# Nanobody replacements against a Gimesia sigma 54 modulation protein

The target is the sigma 54 modulation protein / S30EA ribosomal protein from Gimesia.

Target sequence: MKITIIDQSQLLGQQLIQLCKRYLHDVLAPHFQPMMLSMELNVKALKDPQGELKKVYRVQIDHGDGQIVFHQKGENIDMCLAKIAETAQREISRERARSIARVKCLY

Starting nanobody, numbered sequentially along the chain: QVQLVESGGGLVQAEGSLRLSCLVSGDTFSYSPMGWYRQAPGKQREFVARIFLSGGTTYADSVRGRFTISKDNSKKTLYLQMGSLQPEDTAVYYCRLASIYGYWGQGTQVTVSS

All structures here are computer models, and all effects on binding are predicted from them rather than measured.

## Design 1: P33→I / M34→L / L53→A / G56→S

What happens when CDR1 and CDR2 receive these replacements together?

Result: The design ranks far worse than the start and has no reliable pose. Originally, binder P33 rests against target V27 and A82, and binder L53 meets target E86, while the other two positions make little contact. Replacing the compact, rigid proline may disturb the loop, but the effects cannot be separated.

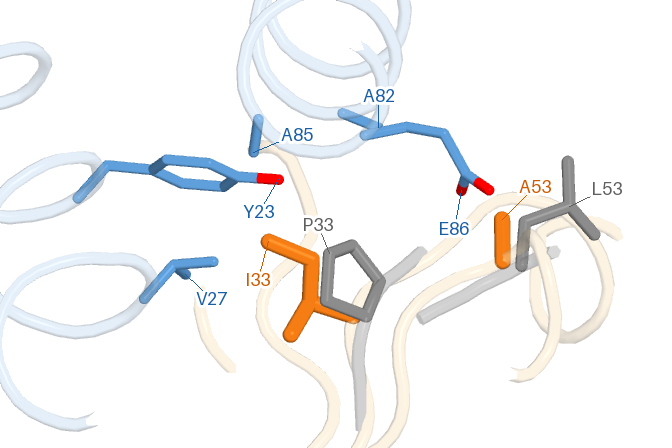
P33→I / L53→A laid onto the earlier pose, with old side chains gray, new ones orange and target residues, including V27, A82 and E86, blue. Dashes in these pictures mark polar contacts in a single prediction; the description keeps to bonds found in a majority of the models.

## Design 2: R50→S / S54→D / G56→I / I100→S

How does the starting design respond to a more acidic CDR2 and a more polar CDR3?

Result: Predicted affinity falls sharply, and no convincing complex forms. Serine can reproduce neither binder R50's salt bridge to target D26 nor binder I100's hydrophobic contact with target L16, L19 and I77. The new aspartate may also repel target E86, which binder S54 hydrogen-bonds.

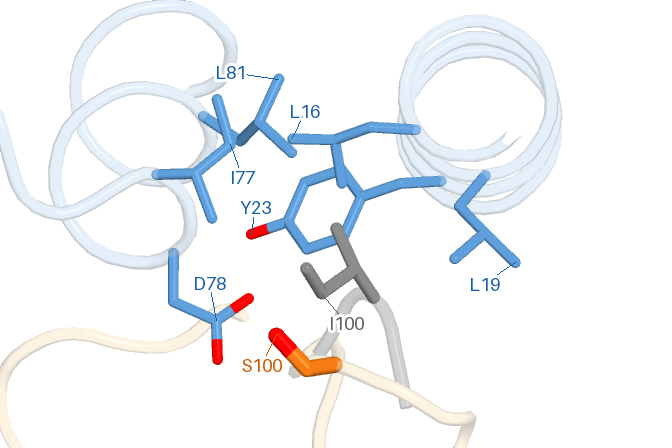
I100→S overlaid on the earlier pose, near target L16, L19 and I77.

## Design 3: S32→A / T58→D / I100→P

What follows from introducing alanine, aspartate and proline, one in each loop?

Result: This design comes out far behind in the prediction, with its placement uncertain. Proline lacks a backbone NH, so it could break the backbone hydrogen bond between binder I100 and target D78. Binder T58's contact with target H31 is also at stake, whereas binder S32 only grazes target A82.

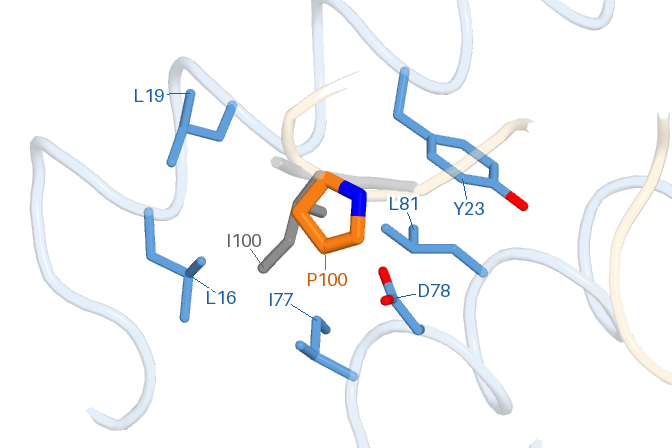
I100→P overlaid on the earlier pose, beside target I77 and D78.

## Design 4: S54→H / T58→Y

How do two aromatic side chains compare with the small hydroxyl residues of CDR2?

Result: The design is expected to be a stronger binder and becomes the best design so far. Where binder T58 touches only target H31, Y58 lies against target H31, F32 and Q89 and hydrogen-bonds Q89 and S93. Binder H54 keeps the backbone bond to target E86 but trades the side-chain bond for packing.

Elsewhere, binder Y31, I100 and Y101 gain contacts with target A82, Y23 and D78, respectively, and binder R50 loses its bond to the backbone of target D26. Tyrosine's reach and hydroxyl plausibly help, though neither replacement is tested alone. Both carry forward.

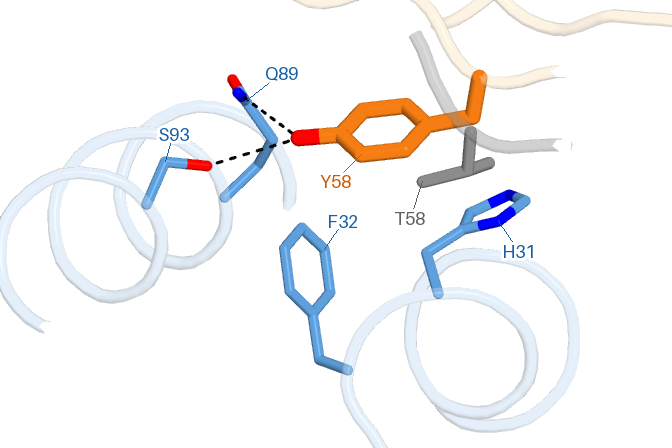
T58→Y with target H31, F32, Q89 and S93.

## Design 5: Y31→L / R50→V

What do aliphatic side chains at these positions do to design 4?

Result: The design underperforms badly in silico and docks differently. Beforehand, binder Y31 covers target M79 and A82, while binder R50 leans on target V27 and hydrogen-bonds target H31. Afterward, the leucine merely brushes target Y23 and the valine target D78. One or both original residues probably help orient the nanobody.

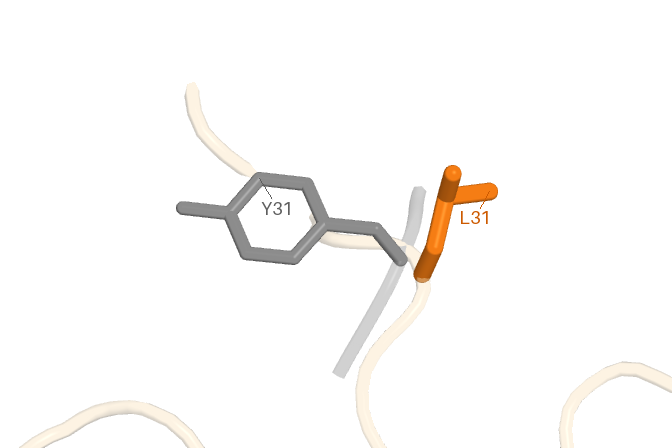
Y31→L, with the old binder laid onto the new pose and no target residue close enough to draw.

## Design 6: Y31→K / H54→D / S99→A / I100→M

How do two new charges fare alongside alanine and methionine in CDR3?

Result: A much weaker binder is expected, and its pose is unresolved. Alanine removes the hydroxyl of binder S99, which hydrogen-bonds target D78, and aspartate would sit beside acidic target E86. Flexible lysine and methionine may also pack less well than binder Y31 on target M79 and binder I100 on target L19 and Y23.

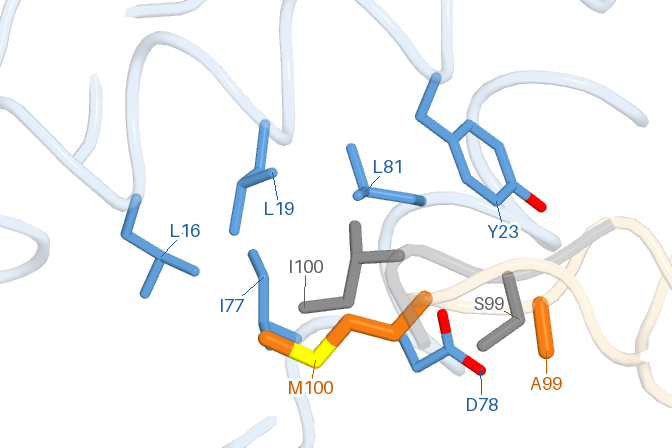
S99→A / I100→M superimposed on the earlier pose, near target L19, Y23 and D78.

## Design 7: R50→I / H54→V / S99→A

What if three polar interface residues become nonpolar?

Result: Predicted affinity drops far below that of design 4, with no dependable pose. Binder R50 and S99 hydrogen-bond target H31 and D78, which the new side chains cannot do, and valine replaces the histidine lying against target E86. Added hydrophobicity seems a poor substitute beside these polar partners.

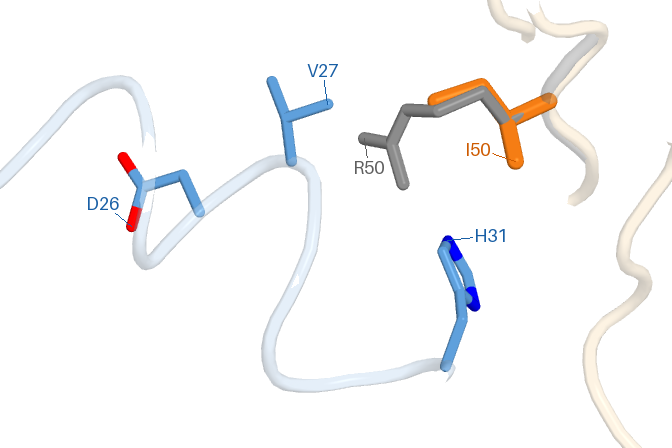
R50→I superimposed on the earlier pose, with target D26, V27 and H31.

## Design 8: A98→P / S99→Y

How does CDR3 respond to neighboring proline and tyrosine residues?

Result: The design ranks far worse and cannot be placed reliably. In design 4, binder A98 sits against target Y23 and binder S99 bonds to target D78. Proline restricts the backbone and tyrosine needs much more room, so either could prevent this close approach.

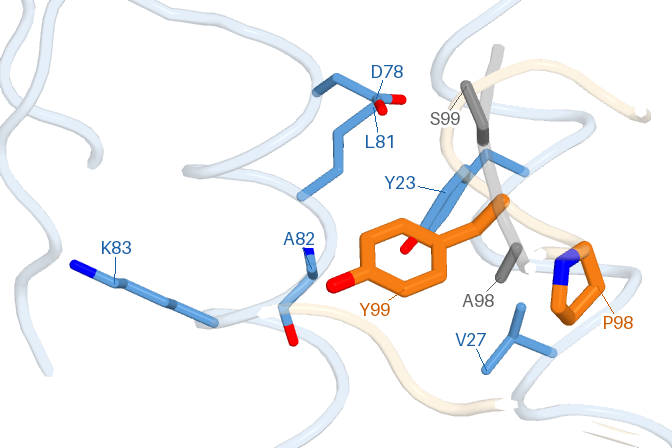
A98→P / S99→Y laid onto the earlier pose, near target Y23, D78 and A82.

## Design 9: Y31→Q / F52→L / L53→W

What is the effect of removing two aromatic residues and adding another?

Result: The prediction puts this design far behind, without a trustworthy pose. Binder F52 spans target V27, A85, E86 and Q89, a surface leucine may cover less fully. The ring of binder Y31 is also lost, and tryptophan adds bulk where binder L53 contributes only a backbone bond to target E86.

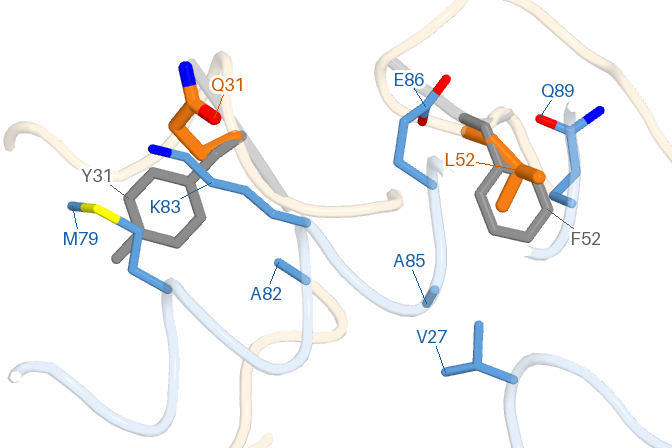
Y31→Q / F52→L laid onto the earlier pose, with target V27, M79, A85 and Q89.

## Design 10: R50→M / Y58→G / I100→F

How do methionine, glycine and phenylalanine perform at these contact positions?

Result: Predicted affinity falls steeply, and no clear binding mode emerges. Glycine deletes the binder side chain that reaches target H31, F32, Q89 and S93, and methionine cannot donate arginine's hydrogen bond to target H31. Phenylalanine stays hydrophobic but may fit poorly beside target L19 and Y23.

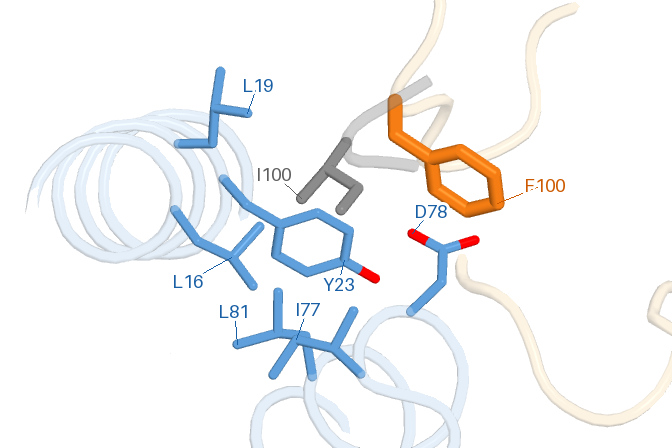
I100→F overlaid on the earlier pose, among target L16, L19, Y23 and I77.

## Design 11: S32→G / L53→A / H54→S

What happens when three residues of design 4 become smaller?

Result: This design outperforms design 4 in silico and is now the best design so far, carrying all three replacements forward. Binder A53 retains the backbone bond to target E86, and the restored S54 regains a side-chain bond to that glutamate. Binder G32 lightly touches target Y23 and A82, while binder Y31 loses target A82. The recovered hydroxyl bond is a plausible contributor, though it is not isolated.

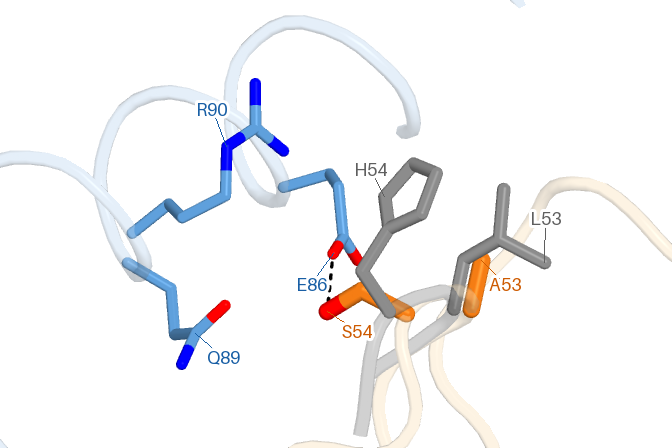
L53→A / H54→S with target E86, Q89 and R90.

## Design 12: Y31→F / R50→N / Y58→E

How does design 11 fare with phenylalanine, asparagine and glutamate here?

Result: It ranks worse. Binder F31 still meets target M79. Binder E58 hydrogen-bonds target H31, Q89 and S93 and forms a salt bridge with target R96, and binder F47 gains target P30. However, the glutamate misses target F32, binder N50 scarcely reaches target V27, and binder A53 loses its bond to target E86. The new contacts apparently fail to repay these losses.

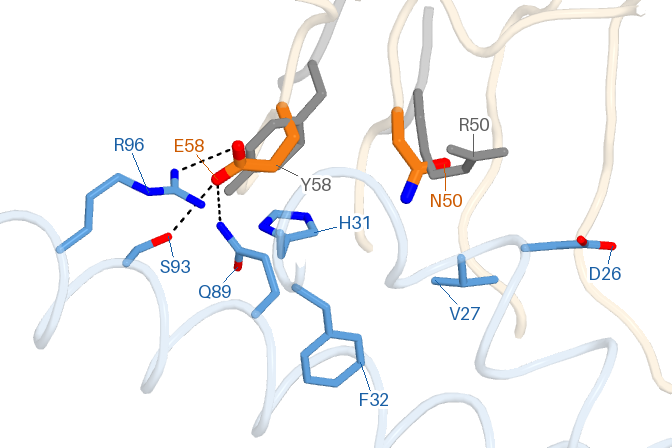
R50→N / Y58→E with target V27, H31, Q89, S93 and R96.

## Design 13: Y58→W / S99→D

What do a larger ring in CDR2 and an acid in CDR3 bring?

Result: The design is expected to be a far weaker binder, and its docking is uncertain. Aspartate would face target D78 with a like charge in place of serine's hydrogen bond. Tryptophan lacks the hydroxyl of binder Y58, the partner of target Q89 and S93. Either could explain the fall.

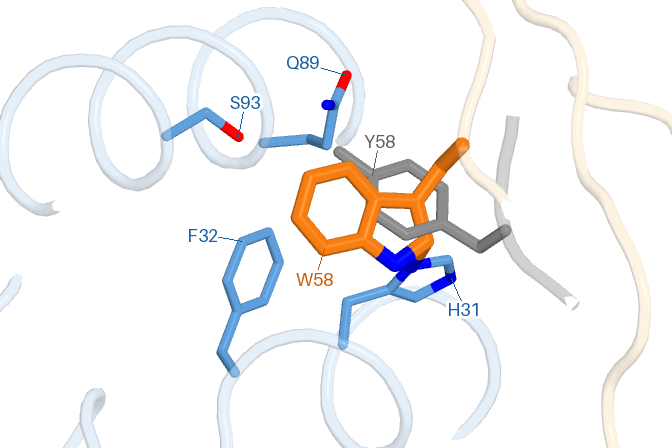
Y58→W beside target H31, F32, Q89 and S93.

## Design 14: Y31→W / P33→S / F52→Y / S54→K

What comes of enlarging three side chains while exchanging proline for serine?

Result: The design lands far behind in the prediction, although many contacts persist. Binder W31 adds target D78 to its M79 contact, and binder Y52 bonds to the backbone of target V27 but leaves target A85. Binder S33 loses proline's snug fit against target V27 and A82, and binder K54 loses serine's side-chain bond to target E86. These exchanges do not clearly explain so large a drop.

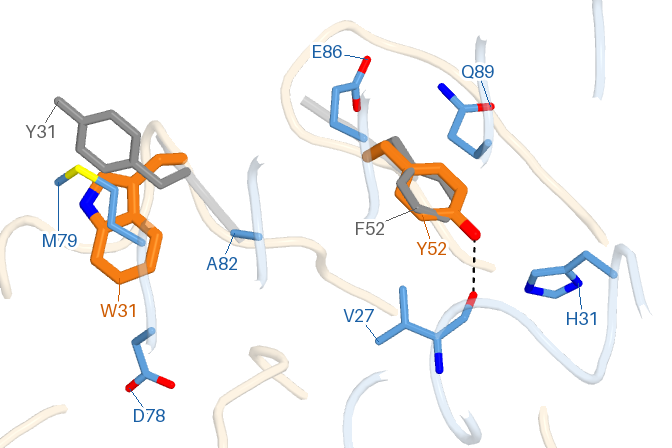
Y31→W / F52→Y with target V27, D78, M79 and E86.

## Design 15: M34→L / G56→S / Y101→L

What happens when the replacements involve residues with little target contact?

Result: The ranking is essentially unchanged, so design 11 stays the best design so far. Binder positions 34 and 101 still lack steady contact, and position 56 skims target E86 instead of Q89. Gains elsewhere, including binder I100 reaching target L16 and C20, may offset the contacts that binder P33, A53 and S99 lose with target V27, E86 and D78.

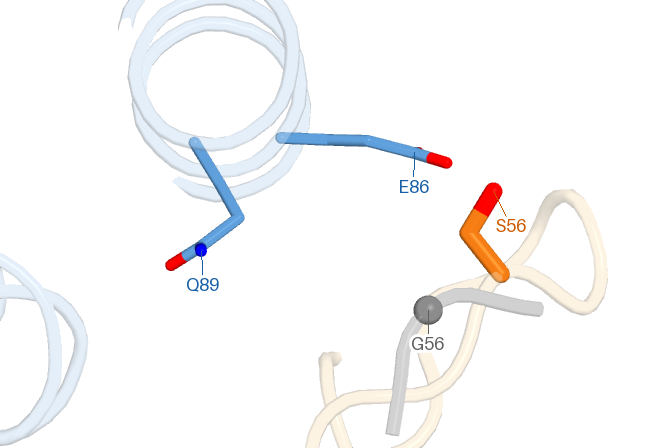
G56→S near target E86 and Q89.

## Design 16: G32→S / M34→L / G56→S / Y101→F

How does design 11 respond to this related set of peripheral replacements?

Result: Predicted affinity rises, and all four carry forward into the new best design so far. Binder S32, S56 and F101 only graze target A82, Q89 and D78, respectively, and binder L34 has no steady partner. Binder I100 gains target I77, but the contacts otherwise explain little. Comparison with design 15 points to binder position 32, 101 or both, perhaps acting through loop shape.

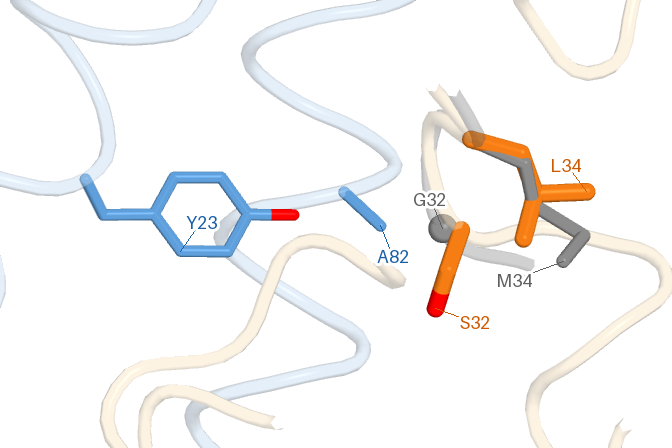
G32→S / M34→L with target Y23 and A82.

## Design 17: S32→D / Y58→L / F101→M

What follows when design 16 takes on an acid and exchanges two rings for aliphatic chains?

Result: The design underperforms by a wide margin in silico. Binder D32 lies near target D78, suggesting repulsion. Binder L58 touches target H31 and Q89 but loses tyrosine's hydrogen bonds and its contact with target F32, and binder M101 has no steady partner. Binder R50 and A53 also lose their bonds to target H31 and E86, although binder I100 packs more widely.

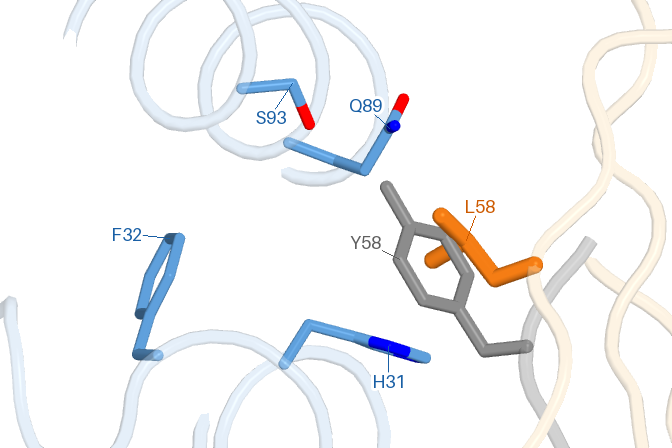
Y58→L with target H31, F32, Q89 and S93.

## The best design overall

Design 16 is the best overall, ranking far better than the start with a confidently modelled interface. Its net replacements are M34→L / L53→A / G56→S / T58→Y / Y101→F. Three of these also occur in design 1, which makes P33→I the likeliest problem there, although the backgrounds differ.

Final sequence: QVQLVESGGGLVQAEGSLRLSCLVSGDTFSYSPLGWYRQAPGKQREFVARIFASGSTYYADSVRGRFTISKDNSKKTLYLQMGSLQPEDTAVYYCRLASIFGYWGQGTQVTVSS

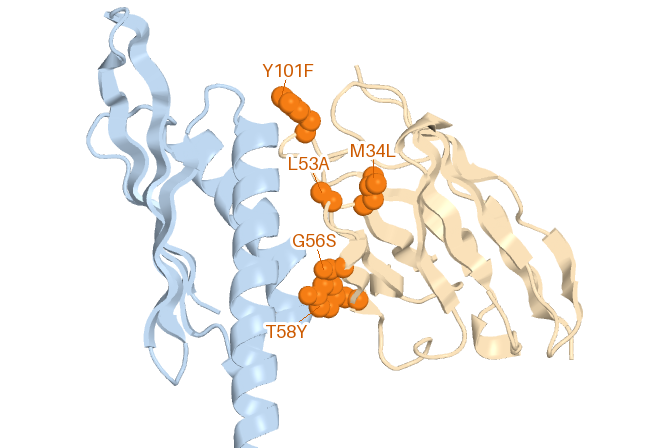
The whole final complex, with the target pale blue, the binder pale orange and side chains that differ from the start as orange spheres.

## What this target wants from a binder

The predictions favor close packing on the target's helices, supported by well-placed hydrogen bonds. Because replacements always come in groups, preferences at single positions remain inferences.

In CDR2, they favor tyrosine at binder position 58, offering a ring to target H31 and F32 and a hydroxyl to target Q89 and S93. Binder F52 covers target V27 and A85, and the long, hydrogen-bonding binder R50 reaches target V27 and H31. Small binder residues A53 and S54 suffice to engage target E86.

In the other loops, they favor an aromatic residue at binder position 31 against target M79, and compact binder P33 against target V27 and A82. Small binder A98 and S99 suit target Y23 and D78, while branched binder I100 packs against target L19 and I77 and bonds to D78 through its backbone.

The predictions disfavor designs that put acids near target D78 or E86, introduce proline into CDR3, or replace binder P33, R50, F52, Y58, S99 or I100. Peripheral positions appear to leave more room for conservative replacements.